Tuning an antibody Fv against a Kushneria DUF2158 protein

The target was a DUF2158 domain-containing protein from Kushneria, and the sequence used may be just one domain of it. Its site lay mostly on strands, with some neighbouring loop and helix residues, and mixed hydrophobic side chains with charged ones.

Target sequence: MDEQIAEGYMVKLKSGGPIMVVESVEQRDVSCVWFDKDQNLQHARFKLGTLVVQDAGASQHGPINL

Starting Fv: VH: QVQLVQSGAEVKKPGSSVKVSCKASGGTLNTLYASWVRQAPGQGLEWMGGIYPVLGAANYAQKFQGRVTITADESTSTAYMELSSLRSEDTAVYYCARRLPSRGRVLKEYWGRGTLVTVSS VL: DIQMTQSPSTLSASVGDRVTITCRASEGIRSLLAWYQQKPGKAPKLLIYKASNLQSGVPSRFSGSRSGTEFTLTISSLQPDDFATYYCQQRWSIRYTFGGGTKVEIK

Modelled complex:
Amino acid sequence: MDEQIAEGYMVKLKSGGPIMVVESVEQRDVSCVWFDKDQNLQHARFKLGTLVVQDAGASQHGPINL
Amino acid sequence: QVQLVQSGAEVKKPGSSVKVSCKASGGTLNTLYASWVRQAPGQGLEWMGGIYPVLGAANYAQKFQGRVTITADESTSTAYMELSSLRSEDTAVYYCARRLPSRGRVLKEYWGRGTLVTVSS
Amino acid sequence: DIQMTQSPSTLSASVGDRVTITCRASEGIRSLLAWYQQKPGKAPKLLIYKASNLQSGVPSRFSGSRSGTEFTLTISSLQPDDFATYYCQQRWSIRYTFGGGTKVEIK
Repeated sequence: MDEQIAEGYMVKLKSGGPIMVVESVEQRDVSCVWFDKDQNLQHARFKLGTLVVQDAGASQHGPINL
Repeated sequence: QVQLVQSGAEVKKPGSSVKVSCKASGGTLNTLYASWVRQAPGQGLEWMGGIYPVLGAANYAQKFQGRVTITADESTSTAYMELSSLRSEDTAVYYCARRLPSRGRVLKEYWGRGTLVTVSS
Repeated sequence: DIQMTQSPSTLSASVGDRVTITCRASEGIRSLLAWYQQKPGKAPKLLIYKASNLQSGVPSRFSGSRSGTEFTLTISSLQPDDFATYYCQQRWSIRYTFGGGTKVEIK
């Protein structure tokens, strides 16, 4: 039942669009940030089912004691 | 153990700029968001802005828009905050903080010890 | 920007007292609110995030709750280590804001 999407993941909408970074997840609401082509920081919230993961690995390699 | 090491105290004249650094010690940090918070003597905490290093994208508090620039150098695991057109009310301790990706109900957040910047004639 | 109105600004209490600190957001922020503790000369320490999630290593006498746009930090039985200044911070907007702070002093 745990999230397919977590903080730090790179995602995009299933319909296409920019690659975004997941800032937070609350139940099925995913807060995402991205840098648009004009270099402005954008922020929006999406339902979990509208997103597809692009890259989870790099965002998971923090200095977490494993 | 990860620690955030900030650059040393600075004394600046009005109208000048200051650039404070914040380096992760003890290895590479997978930083989700690096932010800067200041505190003037006897005052509360004031969020200045931050950066998402993966995006190279920064955002700023409205009060500081146009005077502050926040950057990150991933190769050295260092974040920077530069504040321009300094005035006496910018005298404060400047803290960096870094939030790492979290998988659970525990937020992973590290703070530097602060950098005193004094602006005086 | 979202304003966080924190009250009281100063609170005098004795060891063993139940202490309640509130923050009210100027607009809806869901549960995206953090509570920090700060002692003189030290960096802030995160106590609670997402309104009610206790950070690892934070004593269970600390708790957080939300009612609409009003958020409460409660210390069930104040200890000597708890005399400090407390801040709320909203993280709903990409432009975070702190409350004005509550200094908890010994009576």

Every structure and binding outcome here is a computational prediction, and nothing was measured. Binder residues are marked HC (heavy chain) or LC (light chain), and unmarked residues belong to the target. Numbering runs sequentially along each chain, without an antibody numbering scheme. Each trial mutated the best design so far, the parent, and was compared with it.

At the start, CDR-H2 lay against the target's M10, V21, V33, W34, F35 and L41. CDR-H3 reached E7 and E23, while the LC loops touched E23, V25, D29, H43 and R45.

The first trial made HC L55→G in CDR-H2, and the variant lost a great deal of predicted affinity. The leucine had rested against V21, V33 and W34, and with glycine there was no reliable bound pose. Removing the side chain probably left this hydrophobic patch uncovered, and may also have loosened the loop. The starting design remained the parent.

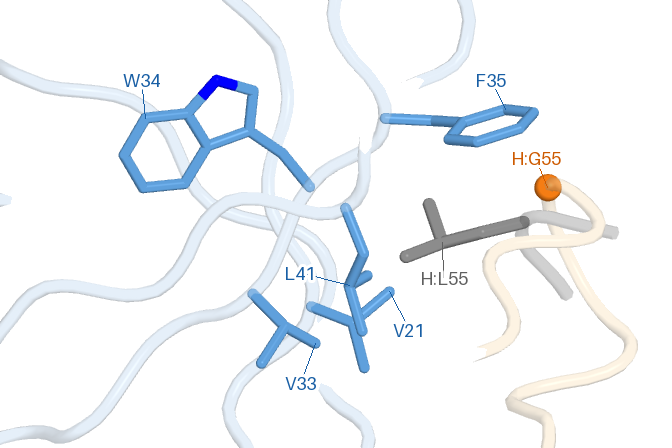
HC L55→G laid onto the parent's pose near V21, V33 and W34, with the old side chain gray, the new residue orange and target residues blue. The close-ups each come from a single predicted structure, whose polar contacts are dashed; the discussion ignores those that don't recur across predictions.

Next came HC Y33→R in CDR-H1, and predicted binding improved. Neither residue kept steady contact with the target, so any effect was presumably indirect. Elsewhere, HC A57 and LC I94 both settled against L41 and LC S31 gained a hydrogen bond to E26, while HC N30 lost its bond to the S59 backbone. This variant became the parent.

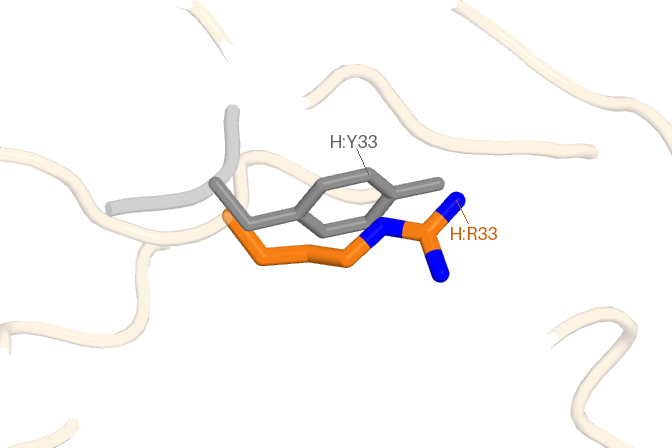
HC Y33→R, with no target residue close enough to be drawn.

Against the target, the CDR-L3 variant LC I94→L was predicted to perform worse than the parent. Isoleucine had touched L41 and H43, and leucine kept both while also reaching V33. The contacts don't explain the decline, though isoleucine's branch nearer the backbone may have suited the loop better. The isoleucine stayed.

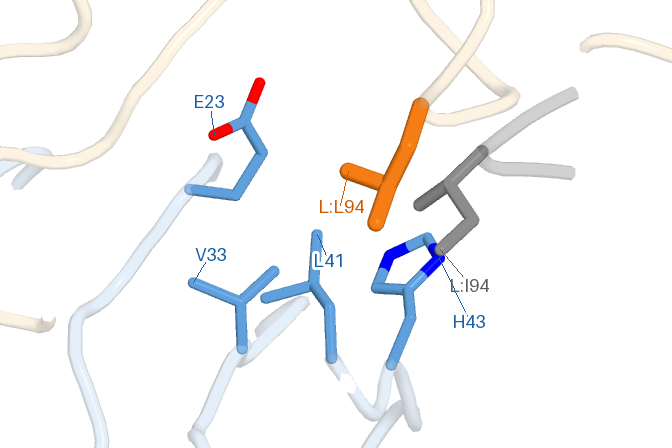
LC I94→L beside E23, V33, L41 and H43.

One trial combined HC N30→S, HC N59→R and HC R105→N, and in silico its affinity fell far below the parent's. No dependable pose emerged. Of the original residues, only HC N59 in CDR-H2 had been in steady contact, lying against L41. A long, charged arginine may have fitted poorly beside that leucine, but the three mutations could not be separated. None was kept.

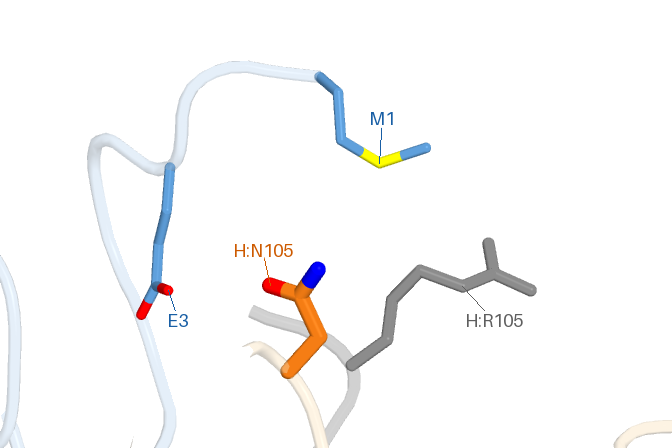
HC R105→N laid onto the parent's pose, with M1 and E3 drawn.

Judged against the parent, HC Y52→L in CDR-H2 gave greatly diminished predicted binding. The tyrosine had spanned E23, V33 and L41, and the leucine variant had no convincing pose. A broad ring with a polar tip suits a spot where hydrophobic residues meet an acid, and leucine probably could not serve both. The mutation was dropped.

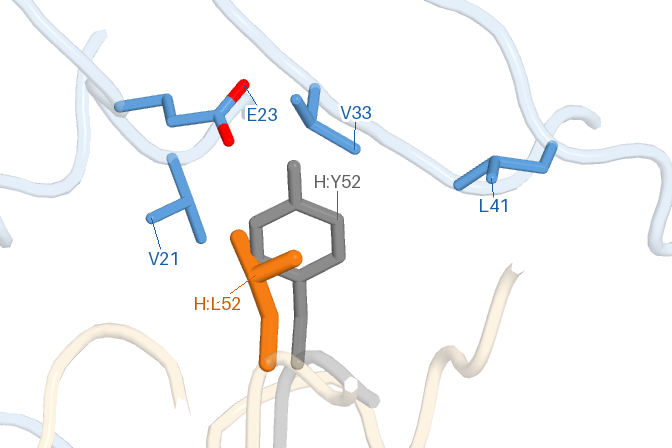
HC Y52→L among V21, E23, V33 and L41.

The model said LC S31→E in CDR-L1 severely weakened the interface. Serine had hydrogen-bonded to E26 through both its backbone and its side chain, whereas the glutamate variant could not be placed with confidence. The likely cause was a small hydrogen-bond donor giving way to a negative charge right beside another. Serine was retained.

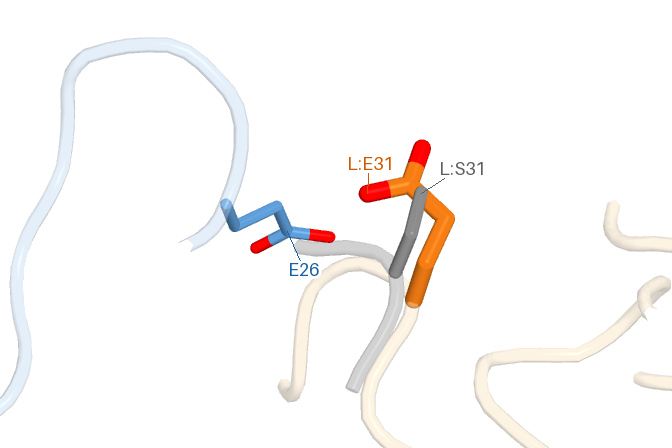
LC S31→E next to E26.

The HC L107→R variant, changed in CDR-H3, gained predicted affinity. Leucine had only grazed E7, but arginine formed a salt bridge with it. Nearby, HC R103 picked up contact with A6 and a hydrogen bond to the E7 backbone. A long, positive side chain appeared to suit this acidic loop, and the mutation joined HC Y33→R in the parent.

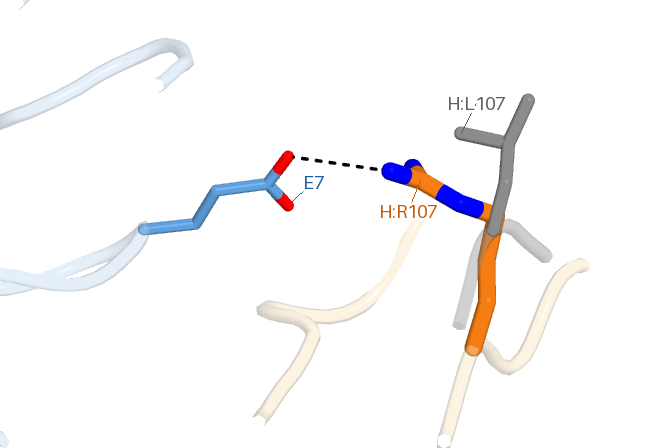
HC L107→R next to E7.

Then HC L29→R, HC L32→F and LC W92→H went in together, and computed binding improved. In CDR-H1, the new arginine just brushed A58 and N65, where leucine had made no steady contact. The phenylalanine lay on E7, G8 and V21, where leucine had touched E7 and E23. In CDR-L3, tryptophan had leaned on R45 and bonded to it through the backbone, and histidine retained a hydrogen bond to that residue.

Around them, HC Y52 switched from resting on E23 to hydrogen-bonding with it, HC P101 traded E7 for G57, and HC S102 paired backbone to backbone with E7. The flat phenyl ring may have fitted well over the surface at G8, but this trial could not assign credit. All three mutations were carried forward.

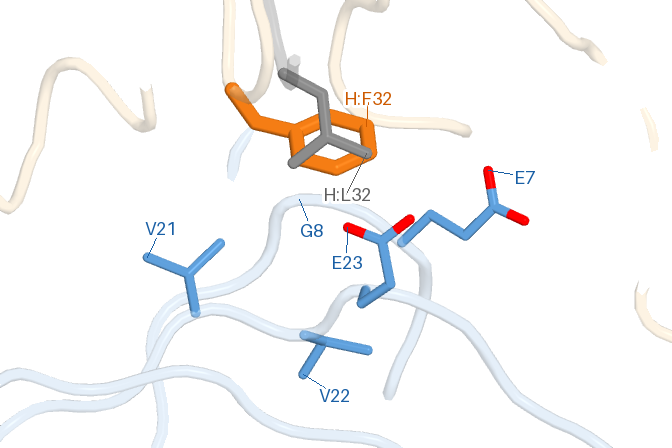
HC L32→F among E7, G8, V21, V22 and E23.

A variant with HC R99→Y, HC P101→L and LC K50→R performed far worse than the parent in the predictions. HC R99 in CDR-H3 had formed salt bridges with both E7 and E23, and tyrosine made no steady contact. The leucine kept proline's contact with G8 but not G57, and HC S102 lost its backbone pairing. In CDR-L2, the new arginine bridged to E7 in place of lysine's hydrogen bond to the V25 backbone. Losing the charge between the two glutamates was a plausible cause, though it was not isolated. The parent stood.

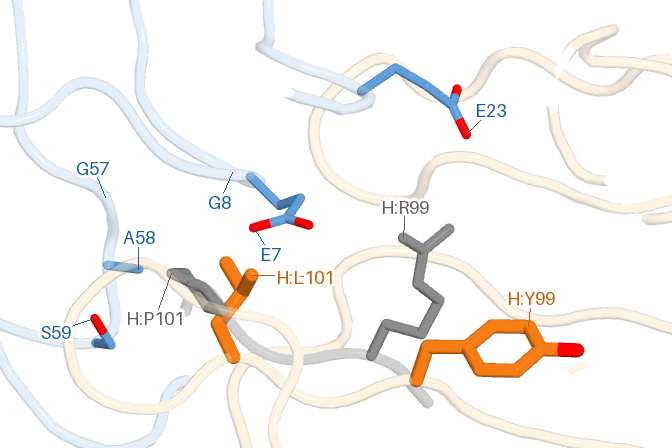
HC R99→Y and HC P101→L near E7, G8, E23 and G57.

With HC F32→I, HC R99→N and LC R30→N, in silico affinity declined steeply relative to the parent. The pose shifted, and isoleucine touched E23 instead of V21. Asparagine at HC 99 reached neither glutamate steadily, and asparagine at LC 30 in CDR-L1 gave up salt bridges to E26 and D29. HC P101 also came away from G8 and G57. Removing two positive charges facing acidic residues may have mattered, but so might the lost ring. The set was discarded.

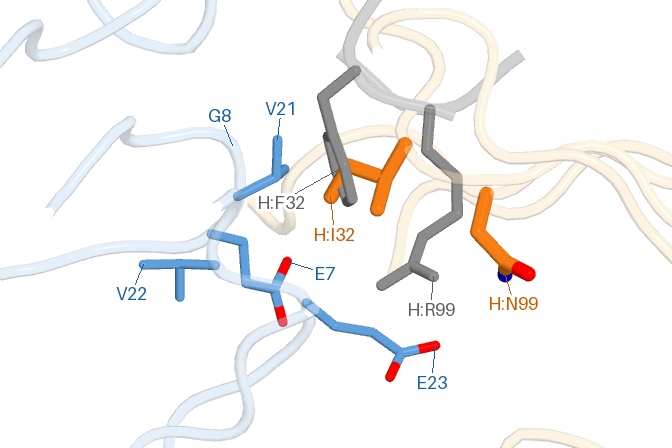
HC F32→I and HC R99→N near E7, G8, V21 and E23.

Compared with the parent, HC N30→K, HC G104→E and LC H92→F conferred little change in predicted binding. HC 30 stayed at the fringe, skimming Q60 and H61 instead of Q60 and N65, and HC 104 had no steady contact either way. Phenylalanine at LC 92 leaned on R45 with a backbone hydrogen bond, as tryptophan once had, which suggested that histidine was not essential. The parent was unchanged.

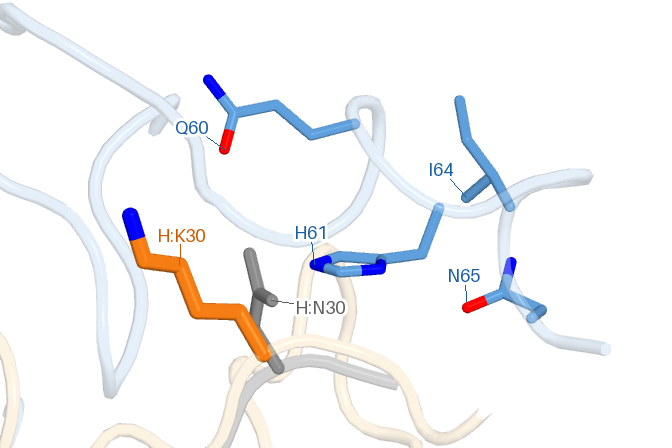
HC N30→K near Q60, H61, I64 and N65.

According to the model, HC F32→V weakened the interface. Valine touched only G8, giving up E7 and V21. HC P101 lost G8 and G57, and HC S102 lost its backbone pairing with E7. As a lone mutation, this gave more direct evidence that the large ring helped, perhaps by covering the surface and supporting CDR-H3 beside it. Phenylalanine stayed.

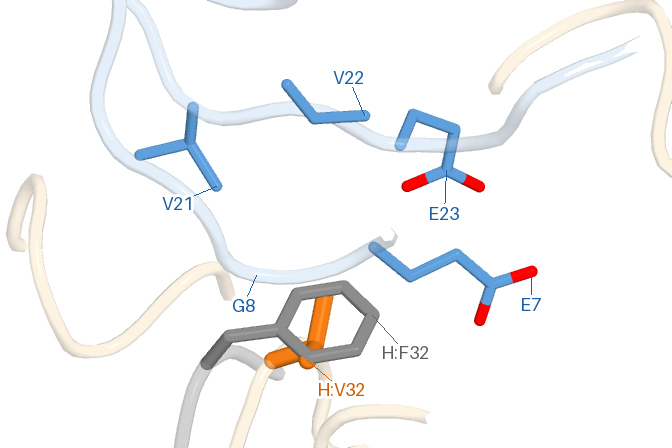
HC F32→V among E7, G8, V21, V22 and E23.

The LC Y96→M variant in CDR-L3 roughly kept its predicted affinity. Tyrosine had lain against E23 and hydrogen-bonded to it, while methionine scarcely reached it. That bond seemed dispensable, possibly because HC Y52 and HC R99 also engaged E23. The mutation was not adopted.

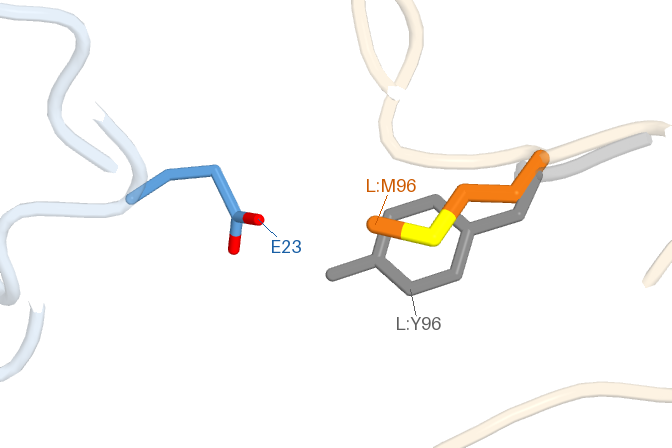
LC Y96→M next to E23.

For LC R30→S, modelled binding held about level. Arginine had formed salt bridges with E26 and D29, but it also sat close to the like-charged R45. Serine simply hydrogen-bonded to E26, while LC S31 added a bond to E26 and LC L32 met S24. These gains, and relief from repulsion, may have offset the lost bridges. It also hinted that LC 30 had not driven the large decline of the triple variant with asparagine there. The parent kept its arginine.

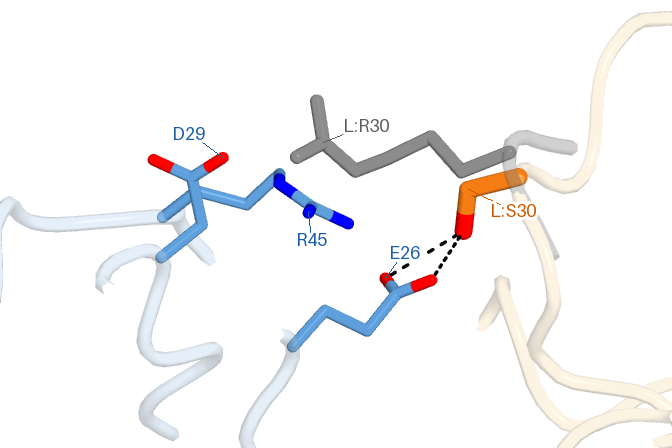
LC R30→S near E26, D29 and R45.

The CDR-H3 variant HC G104→L was predicted to perform on par with the parent. Neither residue held a steady target contact, and HC R107 lost its close packing against E7 at no evident cost. Together with the earlier glutamate, this suggested a tolerant position. Glycine remained.

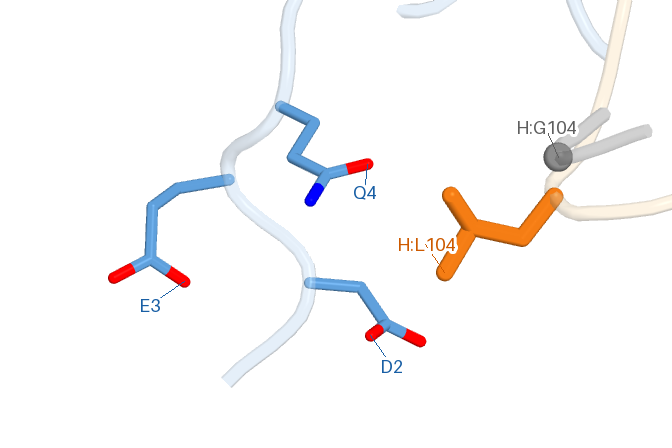
HC G104→L, with D2, E3 and Q4 drawn.

In silico, HC R98→Y in CDR-H3 left affinity about where the parent's was. Unlike its neighbour HC R99, this arginine had no steady partner on the target, and the tyrosine found none either. Its charge apparently added little, and the mutation was not carried forward.

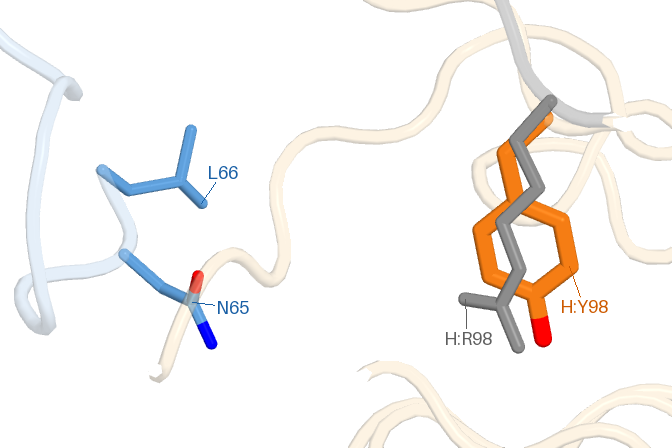
HC R98→Y, with N65 and L66 drawn.

The best design overall carried HC L29→R, HC L32→F, HC Y33→R, HC L107→R and LC W92→H. It was predicted to bind far better than the start, with a confidently modelled interface.

Final Fv: VH: QVQLVQSGAEVKKPGSSVKVSCKASGGTRNTFRASWVRQAPGQGLEWMGGIYPVLGAANYAQKFQGRVTITADESTSTAYMELSSLRSEDTAVYYCARRLPSRGRVRKEYWGRGTLVTVSS VL: DIQMTQSPSTLSASVGDRVTITCRASEGIRSLLAWYQQKPGKAPKLLIYKASNLQSGVPSRFSGSRSGTEFTLTISSLQPDDFATYYCQQRHSIRYTFGGGTKVEIK

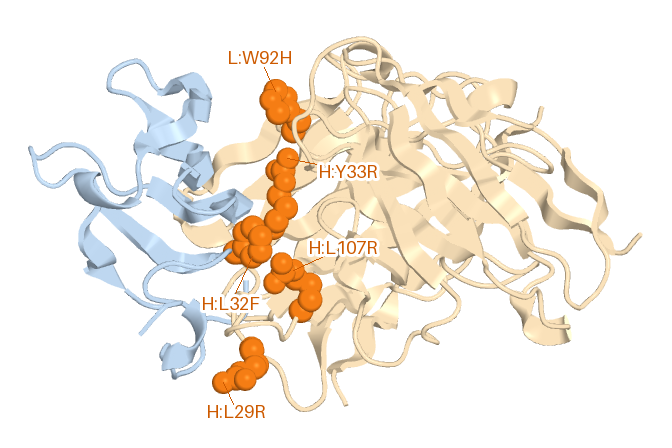
The final complex, with the target pale blue, the binder pale orange and side chains that differ from the start shown as orange spheres.

For this target, the predictions favored hydrophobic cover over the strands: leucine at HC 55 on V21, V33 and W34, tyrosine at HC 52 between V33, L41 and E23, and phenylalanine at HC 32 over E7, G8 and V21. Isoleucine was preferred to leucine at LC 94, beside L41 and H43.

They also favored positive charges and hydrogen-bond donors facing the acids. That meant arginine at HC 107 for E7, serine at LC 31 for E26, and probably arginine at HC 99 between E7 and E23, although it was only ever replaced alongside other mutations. Arginine at HC 33 helped without steady contact. HC 98, HC 104, LC 30 and LC 96 tolerated the single replacements tried. The changes to avoid, by these predictions, were shrinking HC 32, HC 52 or HC 55, and placing an acid at LC 31 opposite E26.